Q: The target is a tail fibers protein, with this sequence: MSDVKTKKGTSIQNDGLFATKPIITLNLSSPTKEIRLLHVESQKYIRLIGTYTTDEIKIDMATGKITQNGRNILGDLDMVNSRYFELLPGKNTLQCDNATITTDFREVYL

The starting binder is a nanobody: QVQLQESGGGSVQPGGSLTLSCAASGYTNSGFLTGWFRQAPGKENEGVAAIGGGRGFETYADSVKGRFTISRDNAKDTVYLRMNSLKPEDTAIYYCASIELGALTGSVYSYWGQGTQVTVSS

Predicted structure:
């Protein structure tokens, strides 16, 4: 059993019984040369190094795909320091400066 | 298909230097990320340094910043890790890894070498 959820903001409640791999959409509010998306509870983050304007950045934690306005930008990934993450059961806190965060995820029940 | 071969490992005294090489076949564009990972006995695999393809941006683990330098020679399809000021804590098997970009599936594929031993001891 599972439900698909979309949540805007930095606080994401996973009411399912299992960790789940979300798709995170970042909408940048100002130009930047670095994006850092942190999952506070695990301390894992995704770090991208590039040139970013007021763009849509999409990160699929299940497949590892990362896009900027639909274009593959996996080459921007700091593969040394980045870790893909899951939404744990319970409260999840996401942080990304200069972006609004939308999270698409599946809540999985027994 | 990308194939990776590490070389340049060995034994050195603390404070010494080594340069590791990762020779690859199959990557010829700026889309591949290449990096070095290491595994010490009884420890998890950890990232050390990485270099982007065409842009040449470099990233490092905090534990090696200022001591290690990663570089690429695209004409030879080879990535180098210059390791200076080596410490006993740097003792590990060092693996070269590469990530395929823009694959048909949109998924991240990684390719690994077989590893080269670095030992730092007096």
């Amino acid at each position: 059993m599972s439900d698909v959820k979309t949540k805007k903001g930095t606080s994401i409640q996973n009411d399912g019984l299992f960790a789940t791999k979300p798709i995170i959409t970042l909408n940048l509010s100002s130009p930047t040369k670095e994006i850092r998306l942190l999952h506070v509870e695990s301390q894992k983050y995704i770090r991208l190094i590039g040139t970013y304007t007021t763009d849509e950045i999409k990160i699929d934690m299940a497949t590892g795909k990362i896009t900027q306005n639909g274009r593959n930008i996996l080459g921007d990934l700091d593969m040394v320091n980045s870790r893909y993450f899951e939404l744990l059961p319970g409260k999840n806190t996401l942080q990304c400066d200069n972006a609004t965060i939308t999270t698409d995820f599946r809540e999985v029940y027994l | 298909q990308v194939q990776l071969q590490e070389s340049g490992g060995g034994s050195v005294q603390p404070g010494g230097s080594l340069t590791l090489s990762c020779a690859a076949s199959g990557y010829t564009n700026s889309g591949f990320l290449t990096g070095w990972f290491r595994q010490a006995p009884g420890k998890e695999n950890e990232g050390v340094a990485a270099i982007g393809g065409g842009r040449g941006f470099e990233t490092y683990a905090d534990s090696v910043k200022g001591r290690f330098t990663i570089s690429r020679d695209n004409a030879k399809d080879t990535v180098y890790l210059r390791m200076n000021s080596l410490k006993p804590e740097d003792t590990a098997i060092y693996y070269c890894a590469s990530i395929e970009l823009g694959a048909l599936t949109g998924s991240v594929y990684s390719y690994w070498g077989q590893g080269t031993q670095v030992t730092v001891s007096s």

How does it sit on the target?

A: The structures and outcomes here are all computed, not measured. Numbering runs sequentially along each chain, without an antibody scheme.

The binder's Leu33 (CDR1), Phe37 (framework), Ala50 (CDR2) and Ile99 (CDR3) gather around target Met79, in a loop. Ile99, Leu101 and Val108 of CDR3 cover target Leu74, in a short helix, and Val108 shares a backbone hydrogen bond with target Thr63. In CDR2, Arg55 forms a salt bridge with target Asp76, Phe57 rests against target Ile49 and Asp76, and Thr59 hydrogen-bonds to target Asp78. This design is the first reference.

Q: What does Leu101→Arg do in the binder?

A: Predicted binding is about the same. Leucine lies against target Leu74 and Gly75, while arginine finds no lasting partner, which suggests those contacts are dispensable here. The reference stays.

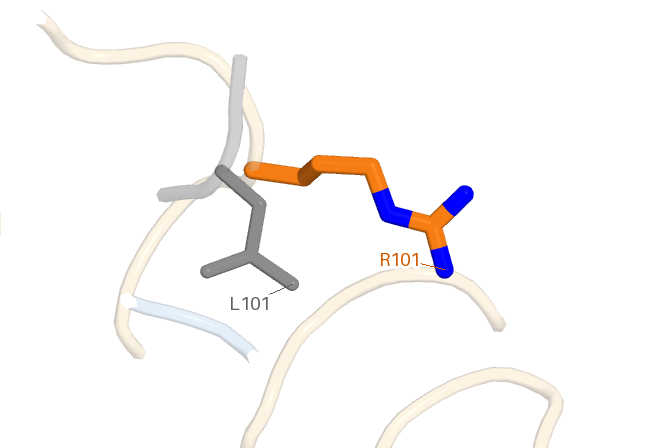
Leu101→Arg, with the old binder laid onto the new pose, the old side chain gray and the new orange; target residues, blue in close-ups, are too distant to draw. Each close-up shows one of several predicted models, with close polar atoms joined by dashes; a bond that most other predictions lack is treated as absent in the text.

Q: And Leu33→Phe with Gly35→Tyr, both in CDR1?

A: This mutant comes out far behind in the prediction. Leu33 originally touches target Leu77 and Met79, and Gly35 grazes Met79, but the mutant cannot be placed reliably. Two added rings may crowd the space around the methionine.

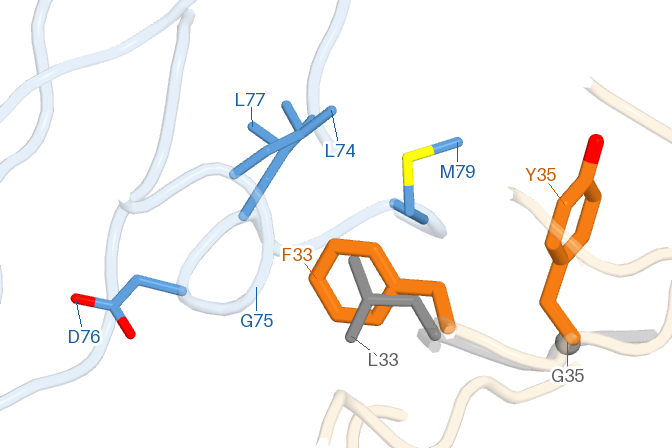
Leu33→Phe and Gly35→Tyr, with target Leu74, Leu77 and Met79.

Q: What about Phe57→Gln with Val108→Phe?

A: The prediction puts it level with the reference, so neither change is kept. Gln57 gives up target Asp76 but stays against Ile49 and hydrogen-bonds to its backbone. Phe108 keeps target Gly64 and reaches Tyr84, losing Leu74 and the backbone bond to Thr63. Gains and losses may cancel.

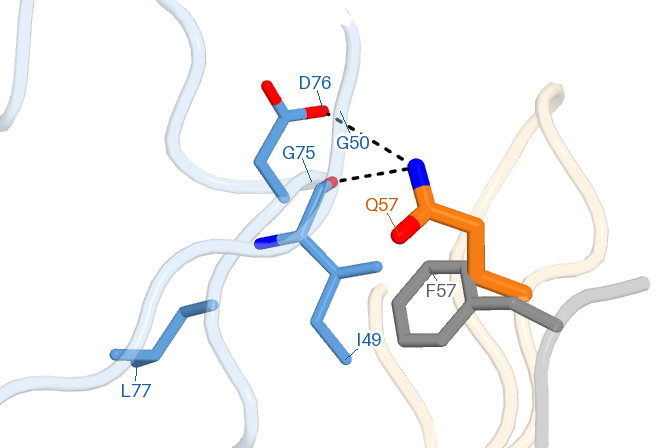
Phe57→Gln, with target Ile49, Gly50 and Asp76.

Q: How does Gly35→Asp with Arg55→Asn fare?

A: Predicted binding is much weaker, with no dependable pose. Neutral asparagine cannot reproduce the salt bridge to target Asp76, and aspartate would put a charge beside the nonpolar target Met79. Either could be costly.

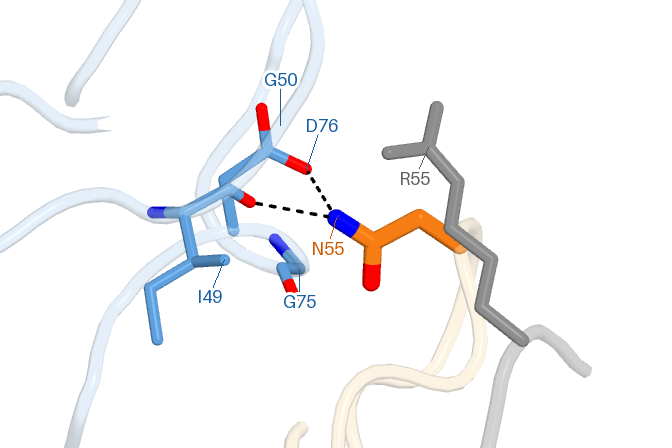
Arg55→Asn, with target Ile49, Gly75 and Asp76.

Q: And Gly35→Arg with Arg55→Trp?

A: It falls far behind in the prediction, and its placement is uncertain. Tryptophan has no charge to pair with target Asp76, while a long, charged side chain at binder position 35 may fit poorly near target Met79.

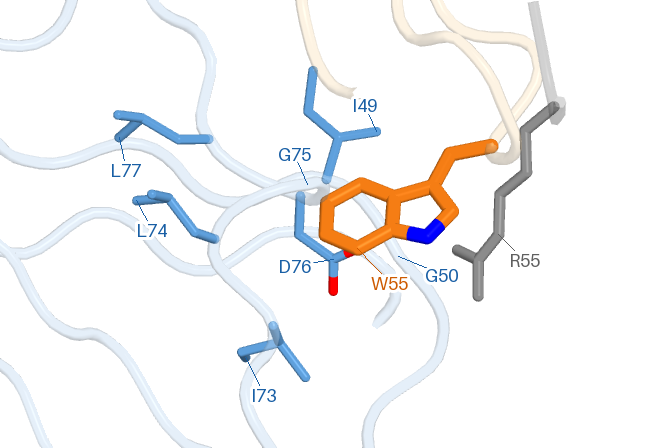
Arg55→Trp, laid onto the earlier design's pose, with target Ile49, Gly75 and Asp76.

Q: What happens with Gly35→Phe and Phe57→Leu?

A: Binding is predicted to be much weaker, and the new contacts cannot be trusted. Leucine offers target Ile49 and Asp76 less surface than the ring does. Phenylalanine normally suits a methionine neighbour, so any trouble at binder position 35 is probably one of room or backbone shape.

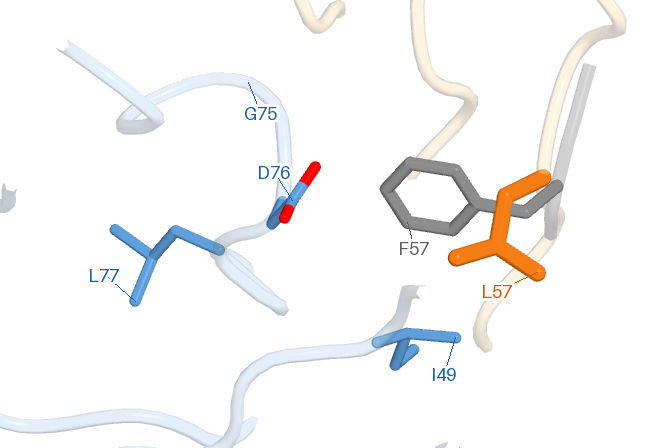
Phe57→Leu, laid onto the earlier design's pose, with target Ile49, Asp76 and Leu77.

Q: What about Gly35→Pro with Ser107→Gly?

A: This mutant also lands far behind, without a settled predicted pose. The old residues only brush target Met79 and Thr63, respectively. Proline could distort the backbone, and glycine could loosen CDR3. Every mutant replacing Gly35 fares badly, which suggests glycine matters there, though each carries a second change.

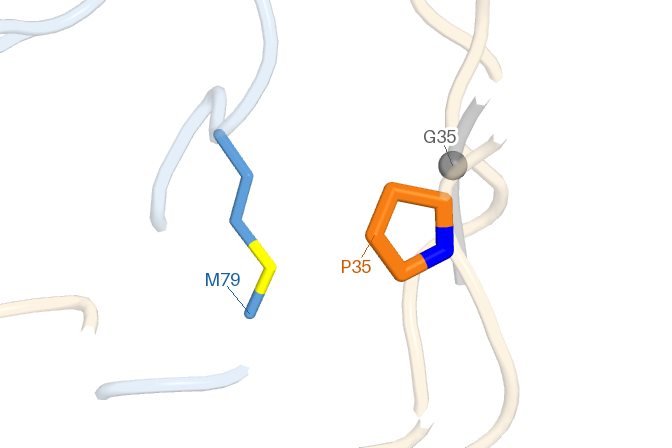
Gly35→Pro, with target Met79.

Q: And Arg55→Trp with Gly106→Gln?

A: Predicted binding is weaker, and no reliable pose emerges. Gly106 in CDR3 only skims target Thr63 and Lys65, so losing the salt bridge to target Asp76 is a plausible cause, though the two changes are not separated.

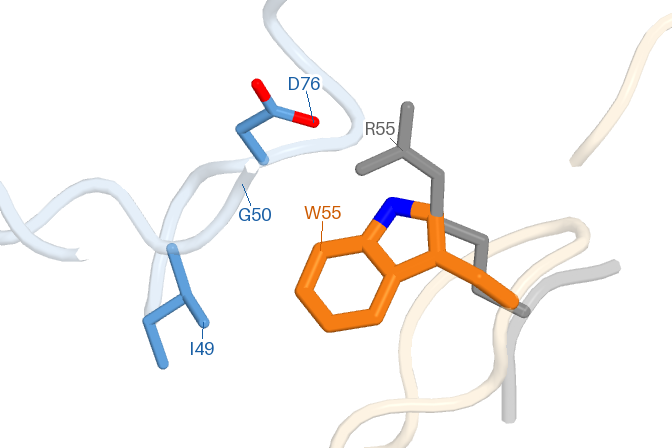
Arg55→Trp, with target Ile49, Gly50 and Asp76.

Q: What does Gly106→Leu do alone?

A: The prediction is essentially unchanged. Leucine makes only glancing contact with target Thr63, so this position seems to accept bulk without using it. That adds to the suspicion that replacing Arg55 hurts the previous mutant. The starting design remains the reference.

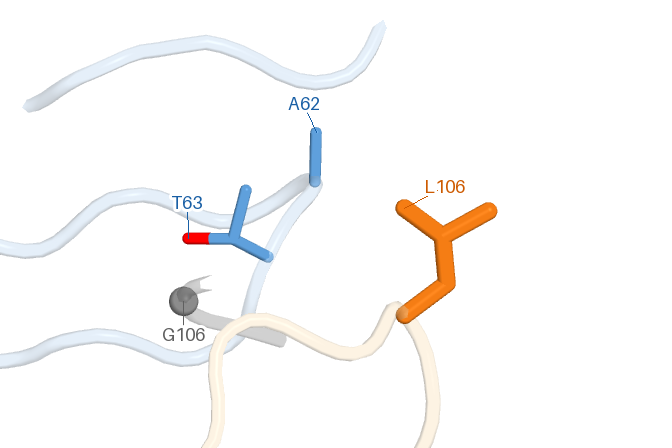
Gly106→Leu, with the old binder laid onto the new pose, beside target Ala62 and Thr63.

Q: How about Gly52→Asn with Ser107→Phe?

A: This mutant comes out ahead in the prediction and becomes the reference. In CDR2, Gly52 has no consistent partner, whereas Asn52 hydrogen-bonds to the backbone of target Gly75. In CDR3, Phe107 lays a broad ring against target Ala62 and Thr63, where serine hardly reaches. Elsewhere, binder Arg55 gains a hydrogen bond to the backbone of target Ile49, and the backbone of binder Leu101 gains one to target Asn72. Either change, or both, could be responsible.

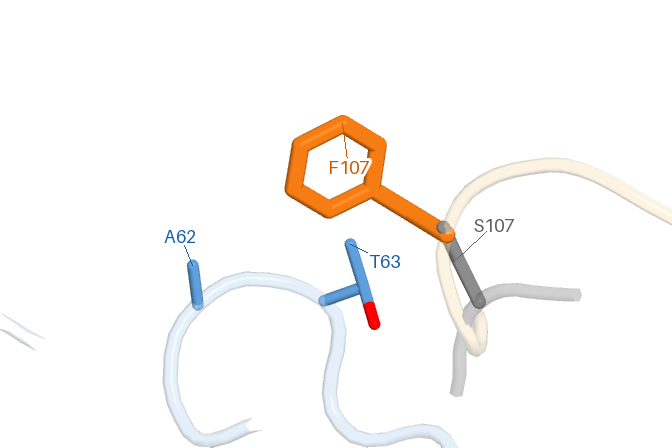
Ser107→Phe, with target Ala62 and Thr63.

Q: From there, what do Leu101→Tyr and Phe107→Pro do?

A: They leave predicted binding about the same and are not carried forward. Tyr101 keeps target Leu74 and Gly75, and rests against Asn72 in place of the hydrogen bond. Pro107 loses touch with the target, and binder Val108 loses its bond to target Thr63 and its contact with Gly64. The contacts do not explain why these losses cost so little.

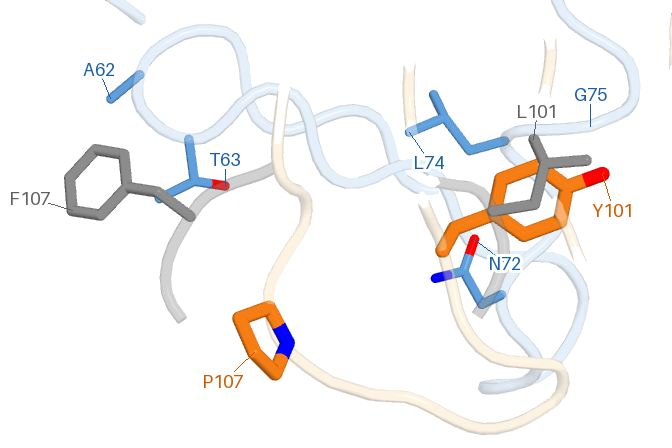
Leu101→Tyr and Phe107→Pro, with target Ala62, Thr63, Asn72, Leu74 and Gly75.

Q: And Phe32→Val, in CDR1?

A: Predicted binding is stronger, making this the reference, with Asn52 and Phe107 retained. Neither side chain at position 32 holds a contact with the target. Binder Leu101, however, now leans on target Lys65 and Asn72, giving up Gly75 and its hydrogen bond to Asn72. The effect is presumably indirect, perhaps through how the binder's loops settle.

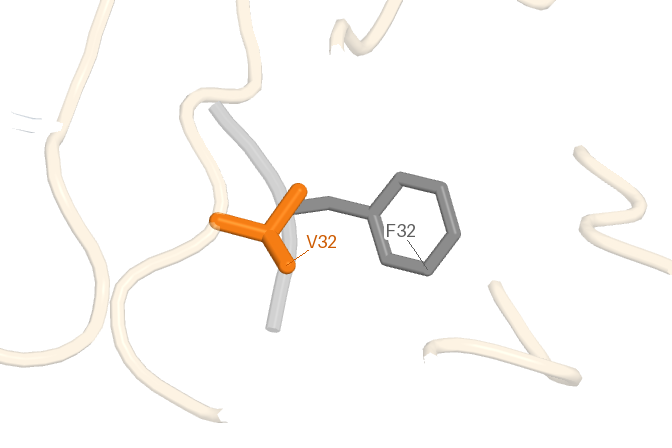
Phe32→Val, with no target residue near enough to draw.

Q: What about Asn52→Asp with Phe107→Trp?

A: The mutant comes out far behind in the prediction. Asp52 still touches target Gly75 but loses the hydrogen bond, plausibly because aspartate cannot donate one to a backbone carbonyl. Its charge may also repel target Asp76. Trp107 leaves target Thr63 and only grazes Arg83, and binder Thr59 loses contact with target Val80. The blame cannot be assigned to one change.

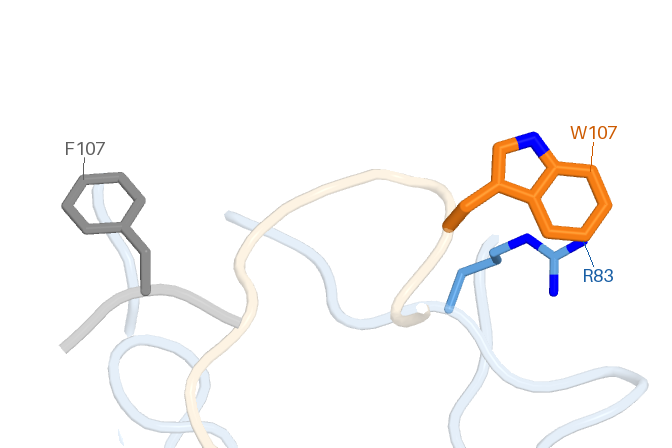
Phe107→Trp, with the old binder laid onto the new pose, beside target Arg83.

Q: What does Leu33→Phe do by itself?

A: It makes predicted binding much weaker. In the reference, leucine meets target Gly75, Leu77 and Met79. Phenylalanine loses Leu77, and binder Leu101 parts from target Lys65. Both side chains are hydrophobic, so shape is the likely issue. This change may also account for some of the earlier loss alongside Gly35→Tyr.

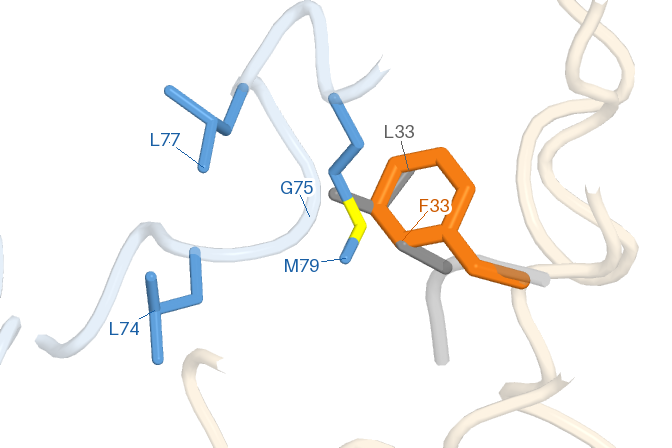
Leu33→Phe, with target Leu74, Gly75, Leu77 and Met79.

Q: And Phe57→Thr with Ile99→Leu?

A: The pair comes out ahead in the prediction, and both changes join the reference. The smaller Thr57 keeps target Ile49 but releases Asp76. Ile99, which by this stage touches only target Leu74, gives way to a leucine that reaches both Leu74 and Met79. Binder Thr59 again loses target Val80. Moving the side chain's branch point may improve the hydrophobic fit, but threonine could contribute too.

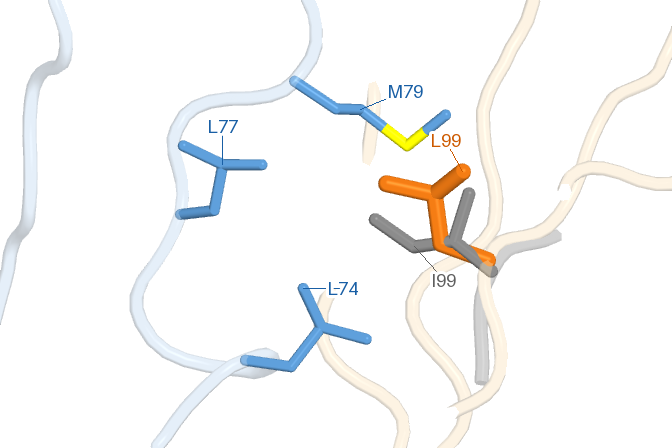
Ile99→Leu, with target Leu74, Leu77 and Met79.

Q: How does Asn52→His with Val108→Tyr fare?

A: Predicted binding is much weaker, so the reference stands. His52 keeps the hydrogen bond to target Gly75, adds one to the Leu77 backbone and touches Asp76. Tyr108 still meets target Gly64 and Leu74 but loses the backbone bond to Thr63, while binder Leu101 loses target Lys65. Other mutants lose that Thr63 bond at little cost, so it is an incomplete explanation. The larger side chains may strain the fit despite the added contacts.

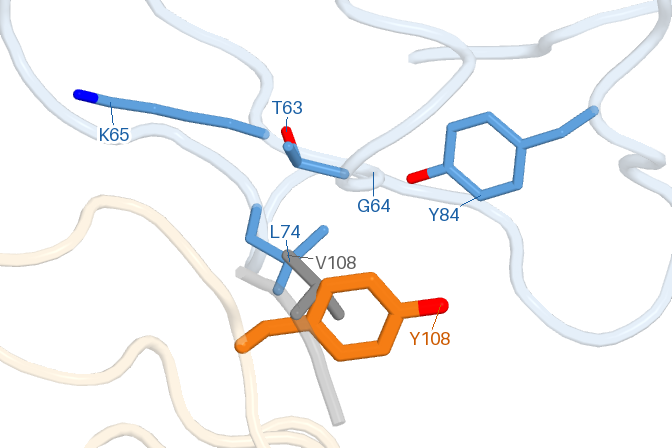
Val108→Tyr, with target Thr63, Gly64, Lys65, Leu74 and Tyr84.

Q: Which design is best overall?

A: The one carrying Phe32→Val, Gly52→Asn, Phe57→Thr, Ile99→Leu and Ser107→Phe. It comes out far ahead of the start in the prediction, with a confidently modelled interface. Its sequence is: QVQLQESGGGSVQPGGSLTLSCAASGYTNSGVLTGWFRQAPGKENEGVAAINGGRGTETYADSVKGRFTISRDNAKDTVYLRMNSLKPEDTAIYYCASLELGALTGFVYSYWGQGTQVTVSS

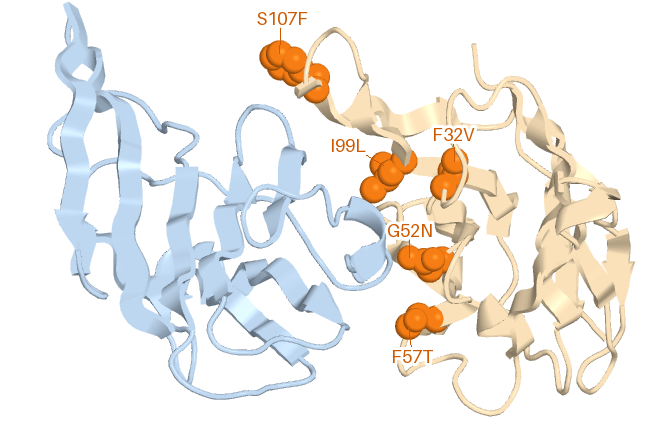
The whole final complex, with the target pale blue, the binder pale orange and side chains that differ from the start as orange spheres.

Q: What does this target want from a binder?

A: The predictions favor a closely fitted hydrophobic surface against target Leu74, Leu77 and Met79, supplied by binder Leu33, Phe37, Ala50, Leu99 and Val108, with glycine kept at 35.

Around it, they favor matched polar partners: a neutral donor such as Asn52 for the backbone of target Gly75, positive Arg55 for target Asp76, and Thr59 for target Asp78. The backbones of binder Tyr60 and Val108 bond to target Asn81 and Thr63. The favored design also has Phe107 against target Thr63 and smaller side chains at binder positions 32 and 57, while positions 101 and 106 appear tolerant.

The predictions argue most directly against phenylalanine at binder position 33. On the less certain evidence of paired changes, they also discourage replacing Gly35, removing the charge at 55, and combining Asp52 with Trp107 or His52 with Tyr108.